Target, a lipocalin-like domain-containing protein: MKKIGVLLSAVLLLSLHTTLYSSDLTKSVQGTWTAKVADAPYGYQDYQVTIKQVEDKCVADITGSQLNVKNQELKEADGKLTTTVYAGENVKVVIWKEKNKVKGTADTSMGKLPIEFTRKKESKQ

Starting nanobody (VHH): EVQVVESGGGLVQPGGSLRLSCAASGFTFSMENLNIGWYRQAPGNQHERVAIIKRSGSTEYPDSVKGRFTISRDNAKNTGYLQMNSLKSEDTAVYYCATATLRTEDLYRYYWGQGTQVTVSS

Backbone model:
Amino acid sequence: MKKIGVLLSAVLLLSLHTTLYSSDLTKSVQGTWTAKVADAPYGYQDYQVTIKQVEDKCVADITGSQLNVKNQELKEADGKLTTTVYAGENVKVVIWKEKNKVKGTADTSMGKLPIEFTRKKESKQ
Amino acid sequence: EVQVVESGGGLVQPGGSLRLSCAASGFTFSMENLNIGWYRQAPGNQHERVAIIKRSGSTEYPDSVKGRFTISRDNAKNTGYLQMNSLKSEDTAVYYCATATLRTEDLYRYYWGQGTQVTVSS
């Protein structure tokens, strides 16, 4: 009797947690991007970023001259994707969508830097 | 154009001291409006922040250097300093000074020097 009610409550709580995961933002940012941090130091300005879904996680592969990270988890919070990347210090990266553009910031100890994302075009050049 | 030049590196025995200088020029605004940081890179590693002094005067250090390194600034001379005491072999690296200027509300632009070598021989 009481054990049945406790079991149902636990199942309901698990269902609520899984329904809080948003796939709309994650789907809209998937793909390969050129990320430019024009105001960063030399060697930290230009990246290729591939955002993909792996099972229940949104992850990014990040490639630059001073940084090469695979399967970096991006967590969704408050309509934005967030992660922390080590680049000489822990740098908080926030990514969001405005209209049809993807924007971001990198929070460093010396200041916040803007990140400009451009979807990578297929090139035959 | 803004330029940042580090100096004061050299060879020192463990337990010794060095003072690094960071000379900044080419600004159209006062040095008091800059955040100044010191970073280091040993071969095969990423850059590591070892000190920061903000425009406010507040400072931060990682545990690896806290109590041994002291950052300071002399705005009249457009110069930042890093006093390094009780040096260890693990402190061997190229040391870079960075300055960050406020561009807009809370967005910044960095300027880096070319670095100065510090070698702590064991």
């Amino acid at each position: 009797m009481k054990k049945i009610g406790v079991l149902l409550s636990a199942v309901l709580l698990l269902s609520l947690h899984t329904t809080l995961y948003s796939s709309d933002l994650t789907k809209s940012v998937q793909g390969t991007w050129t990320a430019k941090v024009a105001d960063a130091p030399y060697g930290y300005q230009d990246y290729q970023v591939t955002i993909k879904q792996v099972e229940d996680k949104c992850v990014a592969d990040i490639t630059g001259s001073q940084l090469n990270v695979k399967n970096q988890e991006l967590k969704e919070a408050d309509g934005k994707l967030t992660t922390t990347v080590y680049a000489g210090e822990n740098v908080k990266v926030v990514i969001w969508k405005e209209k049809n553009k993807v924007k971001g910031t990198a929070d460093t100890s010396m200041g916040k830097l803007p990140i400009e994302f451009t979807r990578k075009k297929e090139s035959k050049q | 154009e803004v330029q940042v030049v580090e100096s004061g590196g050299g060879l020192v025995q463990p337990g010794g001291s060095l003072r690094l200088s960071c000379a900044a020029s080419g600004f159209t605004f006062s040095m008091e409006n800059l955040n100044i940081g010191w970073y280091r890179q040993a071969p095969g590693n990423q850059h590591e922040r070892v000190a920061i002094i903000k425009r406010s005067g507040s400072t931060e250090y990682p545990d690896s250097v806290k109590g041994r390194f002291t950052i300071s600034r002399d705005n009249a001379k457009n110069t930042g300093y890093l006093q390094m005491n009780s040096l260890k072999s693990e402190d061997t690296a190229v040391y870079y000074c960075a300055t960050a200027t406020l561009r807009t509300e809370d967005l910044y632009r960095y300027y880096w020097g070319q670095g100065t070598q510090v070698t702590v021989s064991s």

The site centred on target M110, which was surrounded by binder N35, Y39, I52, A98, A100 and Y110. CDR3 paired its backbone with target K112 and formed salt bridges to target K112 and D39, while the framework met target Y44, Q66, Y86 and G88.

All structures and effects on binding were computed, not measured. Numbering runs sequentially along each chain, and residues belong to the binder unless marked as the target's. The starting nanobody was the first lead.

## Mutant 1

K54T+T99S+A100Q changed A100, which rested against target M110, and K54 and T99, which grazed target S109 and M110 respectively. The target was predicted to be bound far more weakly than by the current lead. No reliable pose emerged; glutamine may have crowded the methionine.

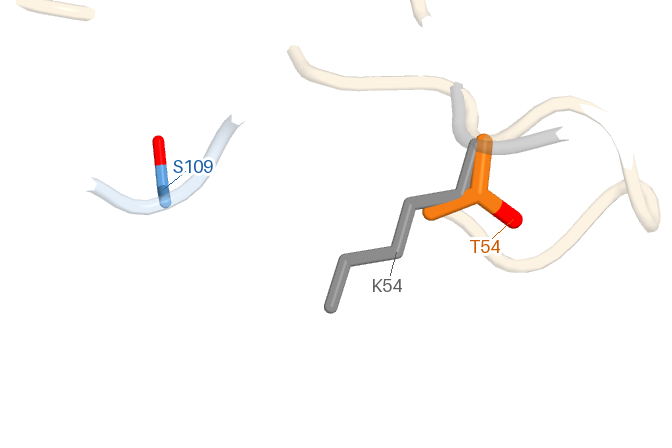
K54T near target S109, overlaid on the earlier pose, with the old side chain gray, the new one orange and target residues blue. Only one of the repeated predictions is pictured each time, with dashes for its possible hydrogen bonds; the discussion ignores those that don't recur across predictions.

## Mutant 2

D106M+R109S+Y110N replaced the residues salt-bridged to target K112 and D39, and a ring lying against target P41, M110 and L113. The modelled grip loosened. The binder could not be placed confidently, plausibly because charge pairing and nonpolar bulk were removed together.

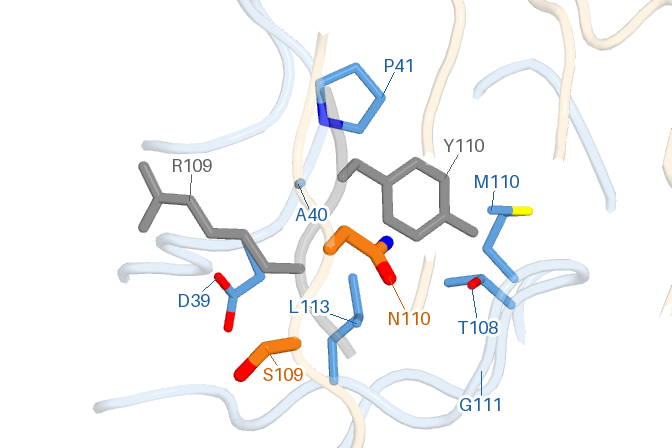
Y110N and R109S with target D39, P41, M110 and L113.

## Mutant 3

I52Y+A98I+D106E+Y108L altered two neighbours of target M110, the salt bridge to target K112 and the ring on target G111. In the prediction, it fell far short of the current lead. Its contacts were unresolved, but larger residues at 52 and 98 may have left the methionine too little room.

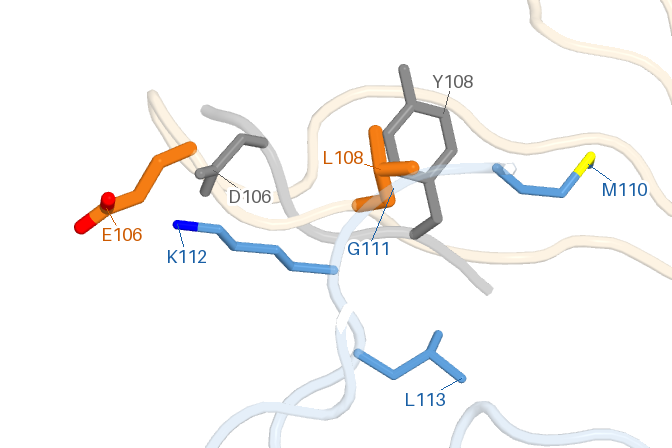
Y108L and D106E with target G111 and K112.

## Mutant 4

K54T+L107W+R109Y+Y110W changed the lysine near target S109, the leucine on target K112 and P114, the arginine paired with target D39 and the tyrosine against target M110. The mutations sharply reduced predicted binding. No dependable pose was found; added bulk or the lost charge could have been responsible.

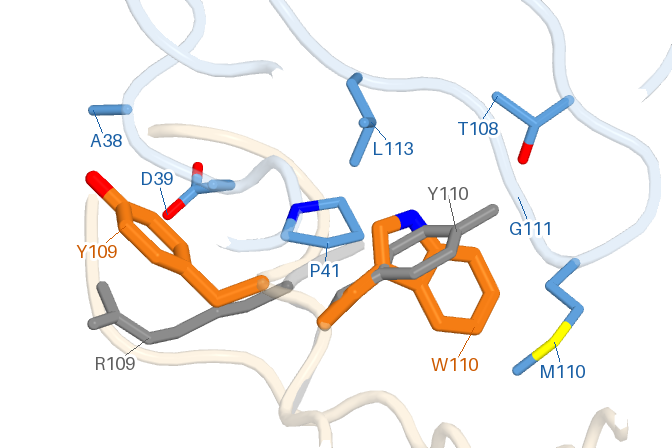
Y110W and R109Y overlaid on the earlier pose, with target D39, P41 and M110.

## Mutant 5

N35E+K54D+Y108N+R109Y replaced N35, hydrogen-bonded to the target M110 backbone, and residues beside target S109, G111 and D39. The combination was computed to be highly unfavorable for binding. Placement was uncertain, though the shift toward negative charge may have suited a site containing target D39 and E89 poorly.

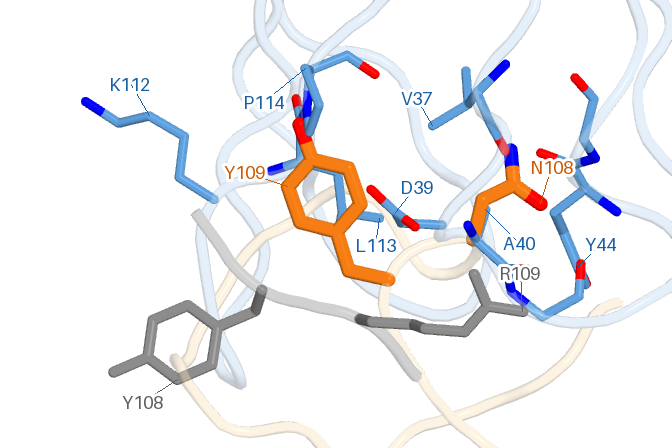
R109Y and Y108N overlaid on the earlier pose, with target D39 and K112.

## Mutant 6

Y108R+R109L removed the ring on target G111 and one salt bridge to target D39. The predicted result was a large loss of binding. No convincing pose emerged, suggesting that an arginine one position earlier could not make up for those contacts.

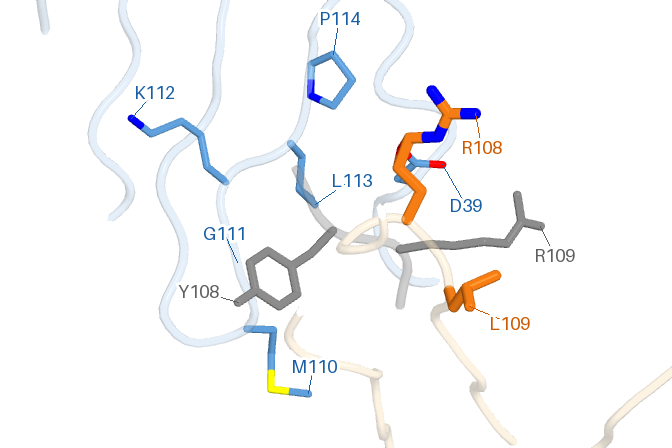
Y108R and R109L with target D39, G111 and K112.

## Mutant 7

F29V+N33E+Y108W changed two CDR1 residues without steady target contacts, and Y108, which covered target G111 and paired with the target K112 backbone. The target was predicted to be bound better, and this mutant became the current lead. W108 kept both contacts and also packed against target K112, while V29 and E33 remained unengaged. The broader ring probably helped, although its effect was not isolated.

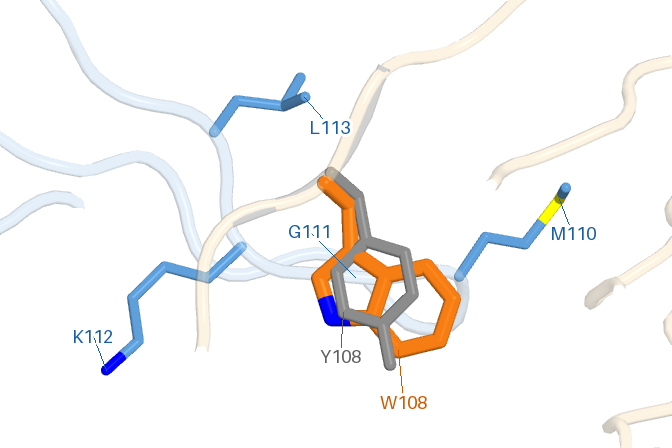
Y108W with target G111 and K112.

## Mutant 8

D106E+Y110S altered the partner of target K112 and a tyrosine that touched target A40, P41, M110 and L113 and hydrogen-bonded to target D39, T108 and G111. The modelled grip loosened greatly. The pose shifted, leaving E106 brushing target Y44, S110 brushing target S109, and R103 parted from target D39. Serine was probably too small to anchor CDR3 on the nonpolar patch.

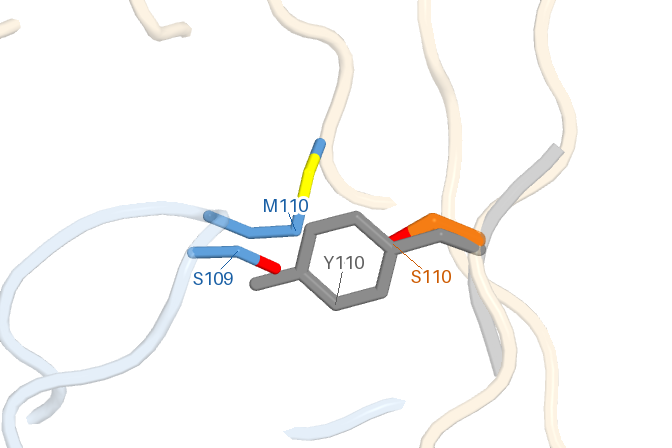
Y110S with target S109 and M110, the old binder overlaid on the new pose.

## Mutant 9

A100G+Y110F trimmed two residues touching target M110, the tyrosine also being hydrogen-bonded to target T108 and G111. The mutant outperformed the current lead in predicted binding and replaced it. F110 lost those two bonds but kept most of the packing and the backbone bond to target D39. G100 only grazed the methionine, and Y39 gained a hydrogen bond to target E89. Nonpolar bulk at 110 appeared to matter more than the hydroxyl.

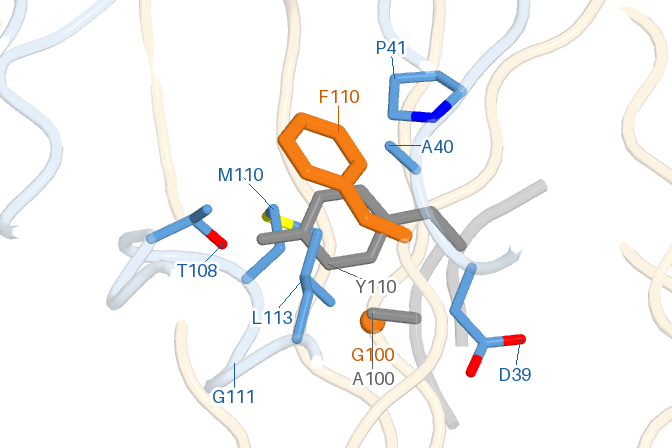
Y110F and A100G with target P41, T108, M110 and L113.

## Mutant 10

N35S+I52Y+G100E+D106K changed three residues around target M110 and an aspartate now only lightly touching target K112. Predicted binding dropped steeply. With no reliable pose, crowding of the methionine and repulsion between lysines remained only possible explanations.

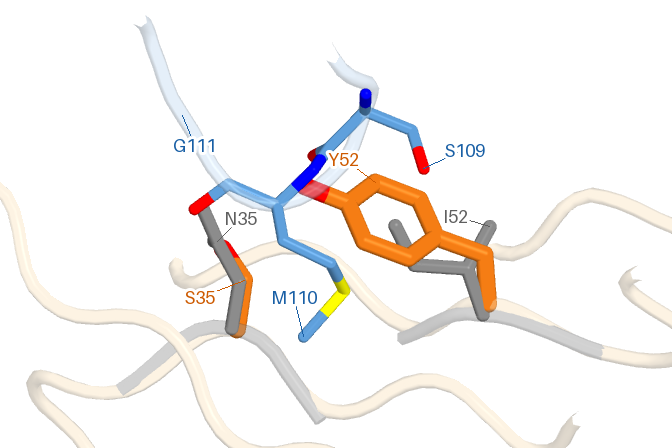
N35S and I52Y overlaid on the earlier pose, with target S109 and M110.

## Mutant 11

G37K+A98V+L107P enlarged two residues skirting target M110 and replaced the leucine on target K112 and P114. It was modelled as strongly unfavorable for binding. The contacts could not be established, but lysine may have obstructed the methionine, and proline may have distorted the adjacent backbone pairing.

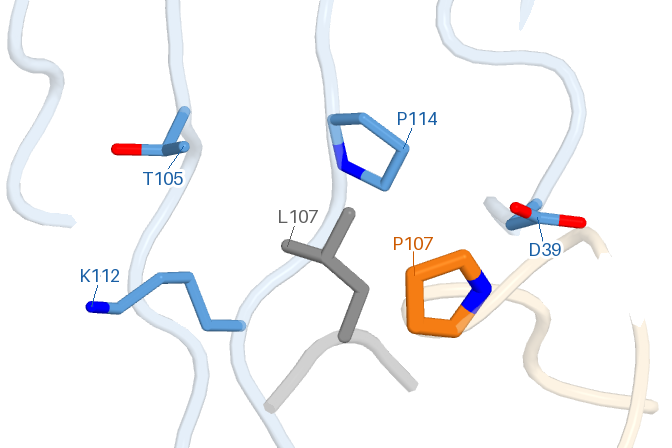
L107P overlaid on the earlier pose, with target K112 and P114.

## Mutant 12

G100F+W108K replaced the glycine near target M110 and the tryptophan on target G111 and K112. The prediction was a large loss of binding. F100 packed against target M110, G111 and L113, but K108 lost the backbone pairing and merely skimmed the region around target D39. R103 and L107 also lost contacts, suggesting that the new ring displaced CDR3.

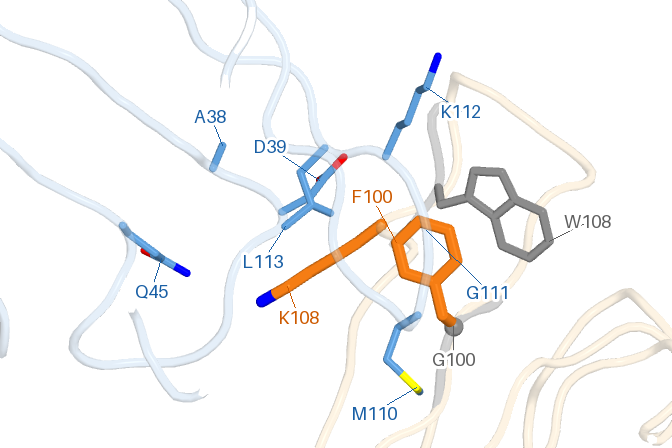
W108K and G100F with target D39, M110 and K112, the old binder overlaid on the new pose.

## Mutant 13

N35V+W108Q+R109N changed residues contacting target M110, K112 and D39 respectively. The target was expected to be bound far less well than by the current lead. No trustworthy pose resulted; valine's inability to make the asparagine's hydrogen bond was one of several possible causes.

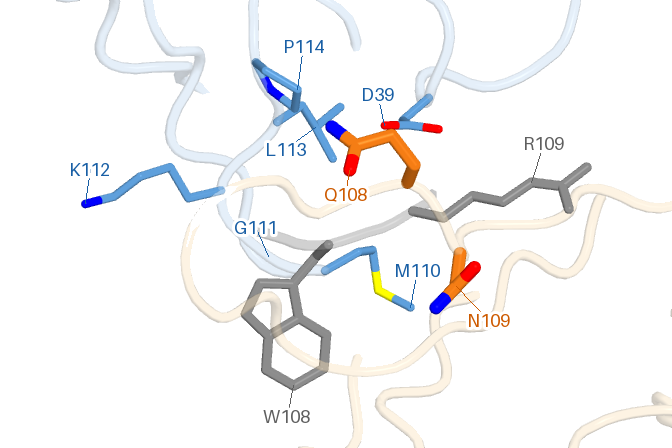
W108Q and R109N overlaid on the earlier pose, with target D39, G111 and K112.

## Mutant 14

G100A+W108Y+F110L restored two starting residues beside target M110 and G111, and replaced the ring on target P41, T108, M110 and L113. The computed grip loosened. A100 regained its packing, but Y108 no longer packed against target K112, and L110 retained only target M110 and L113. Reduced coverage at 108 and 110 may have contributed, though neither was tested alone.

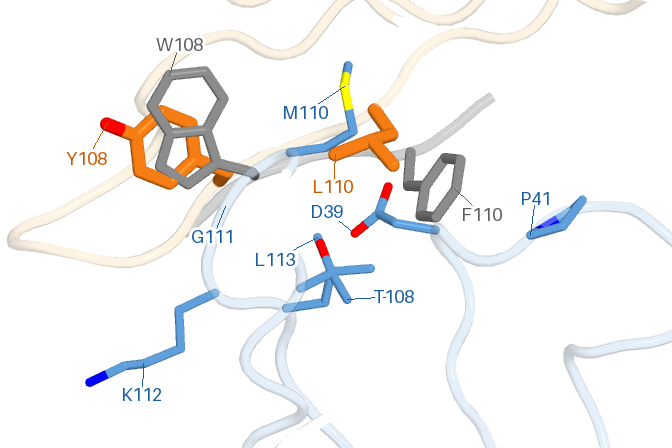
W108Y and F110L with target P41, M110, K112 and L113.

## Mutant 15

K54R+G100S+W108Q changed residues grazing target S109 and M110, and the ring on target G111 and K112. It underperformed the current lead in predicted binding. R54 and S100 hydrogen-bonded to the backbones of target S109 and M110, but Q108 lost packing on target K112, and F110 its backbone bond to target D39. The new polar contacts apparently did not compensate.

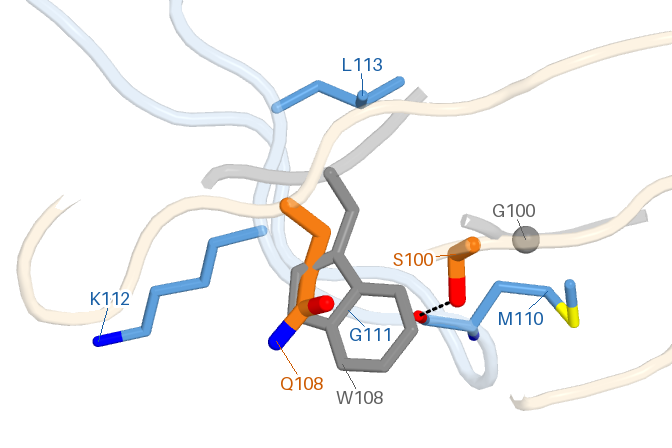
W108Q and G100S with target M110, G111 and K112.

## Mutant 16

T101Y+R103I+E105G+F110L changed T101 and E105, which lacked steady target contacts, R103, salt-bridged to target D39, and F110 on the patch around target M110. The mutations boosted predicted binding, and the mutant became the current lead. L110 packed against target D39, M110 and L113, and its backbone hydrogen-bonded to that aspartate. Y101, I103 and G105 made no steady contacts. Elsewhere, H47 gained target P41 and E60 bonded to target S109, while W112 lost target Y44. The contacts did not clearly explain the gain; since F110L also appeared in mutant 14, its surroundings probably mattered.

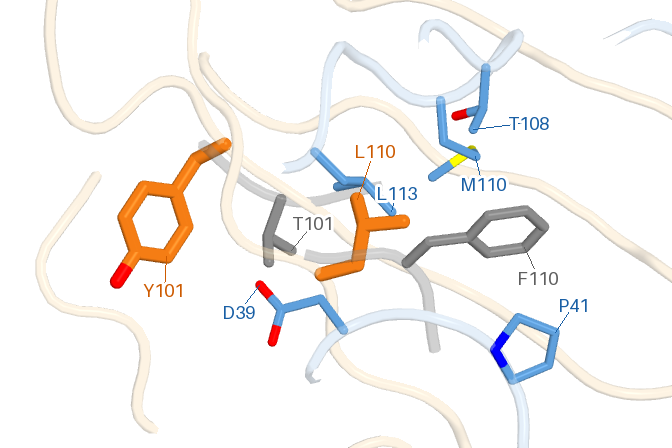
F110L and T101Y with target D39, M110 and L113.

## Mutant 17

N35L+R109F replaced the residues hydrogen-bonded to the target M110 backbone and salt-bridged to target D39. The pair was predicted to be very unfavorable for binding. No reliable pose emerged, plausibly because neither nonpolar side chain could reproduce those bonds.

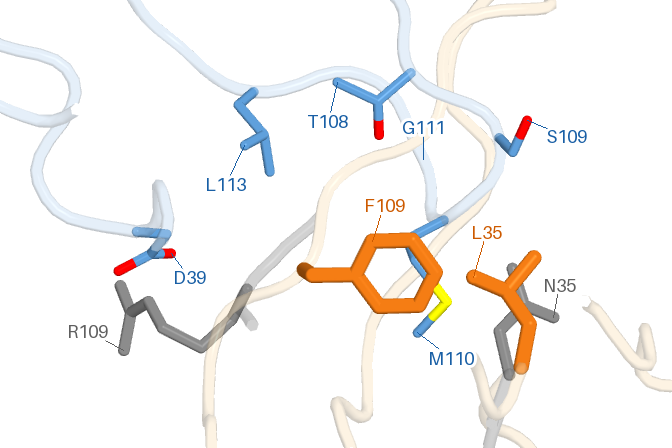
N35L and R109F overlaid on the earlier pose, with target D39 and M110.

## Final design and target preferences

Mutant 16 was the best design, carrying F29V+N33E+A100G+T101Y+R103I+E105G+Y108W+Y110L relative to the start. Its predicted binding was far better than the starting nanobody's, and its interface was modelled with confidence.

Final sequence: EVQVVESGGGLVQPGGSLRLSCAASGFTVSMEELNIGWYRQAPGNQHERVAIIKRSGSTEYPDSVKGRFTISRDNAKNTGYLQMNSLKSEDTAVYYCATGYLITGDLWRLYWGQGTQVTVSS

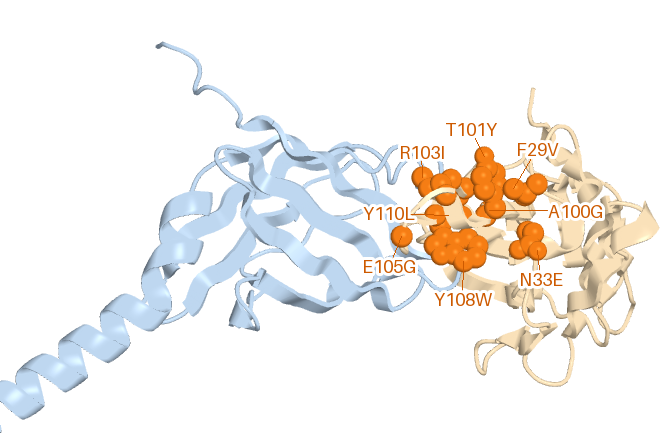
The final complex, with the target pale blue, the binder pale orange and side chains differing from the start as orange spheres.

Mutations always came in groups, so preferences at single positions were inferred. The predictions favored an uncrowded pocket for target M110, with N35 bonding to its backbone, Y39 and I52 as walls, and small residues at 37, 98 and 100. Along the target strand from G111 to P114, they favored aspartate at 106, leucine at 107 and tryptophan at 108, with backbone pairing intact. Position 110 suited phenylalanine or, in the final loop, leucine. Framework H47, R49 and W112 supported the interface around target P41, Y44 and G88.

For target D39, the predictions favored keeping R109, whereas R103 could be given up. They disfavored every combination that replaced N35 or R109, enlarged 98 or 100, put a nonaromatic residue at 108, or placed a small polar residue at 110.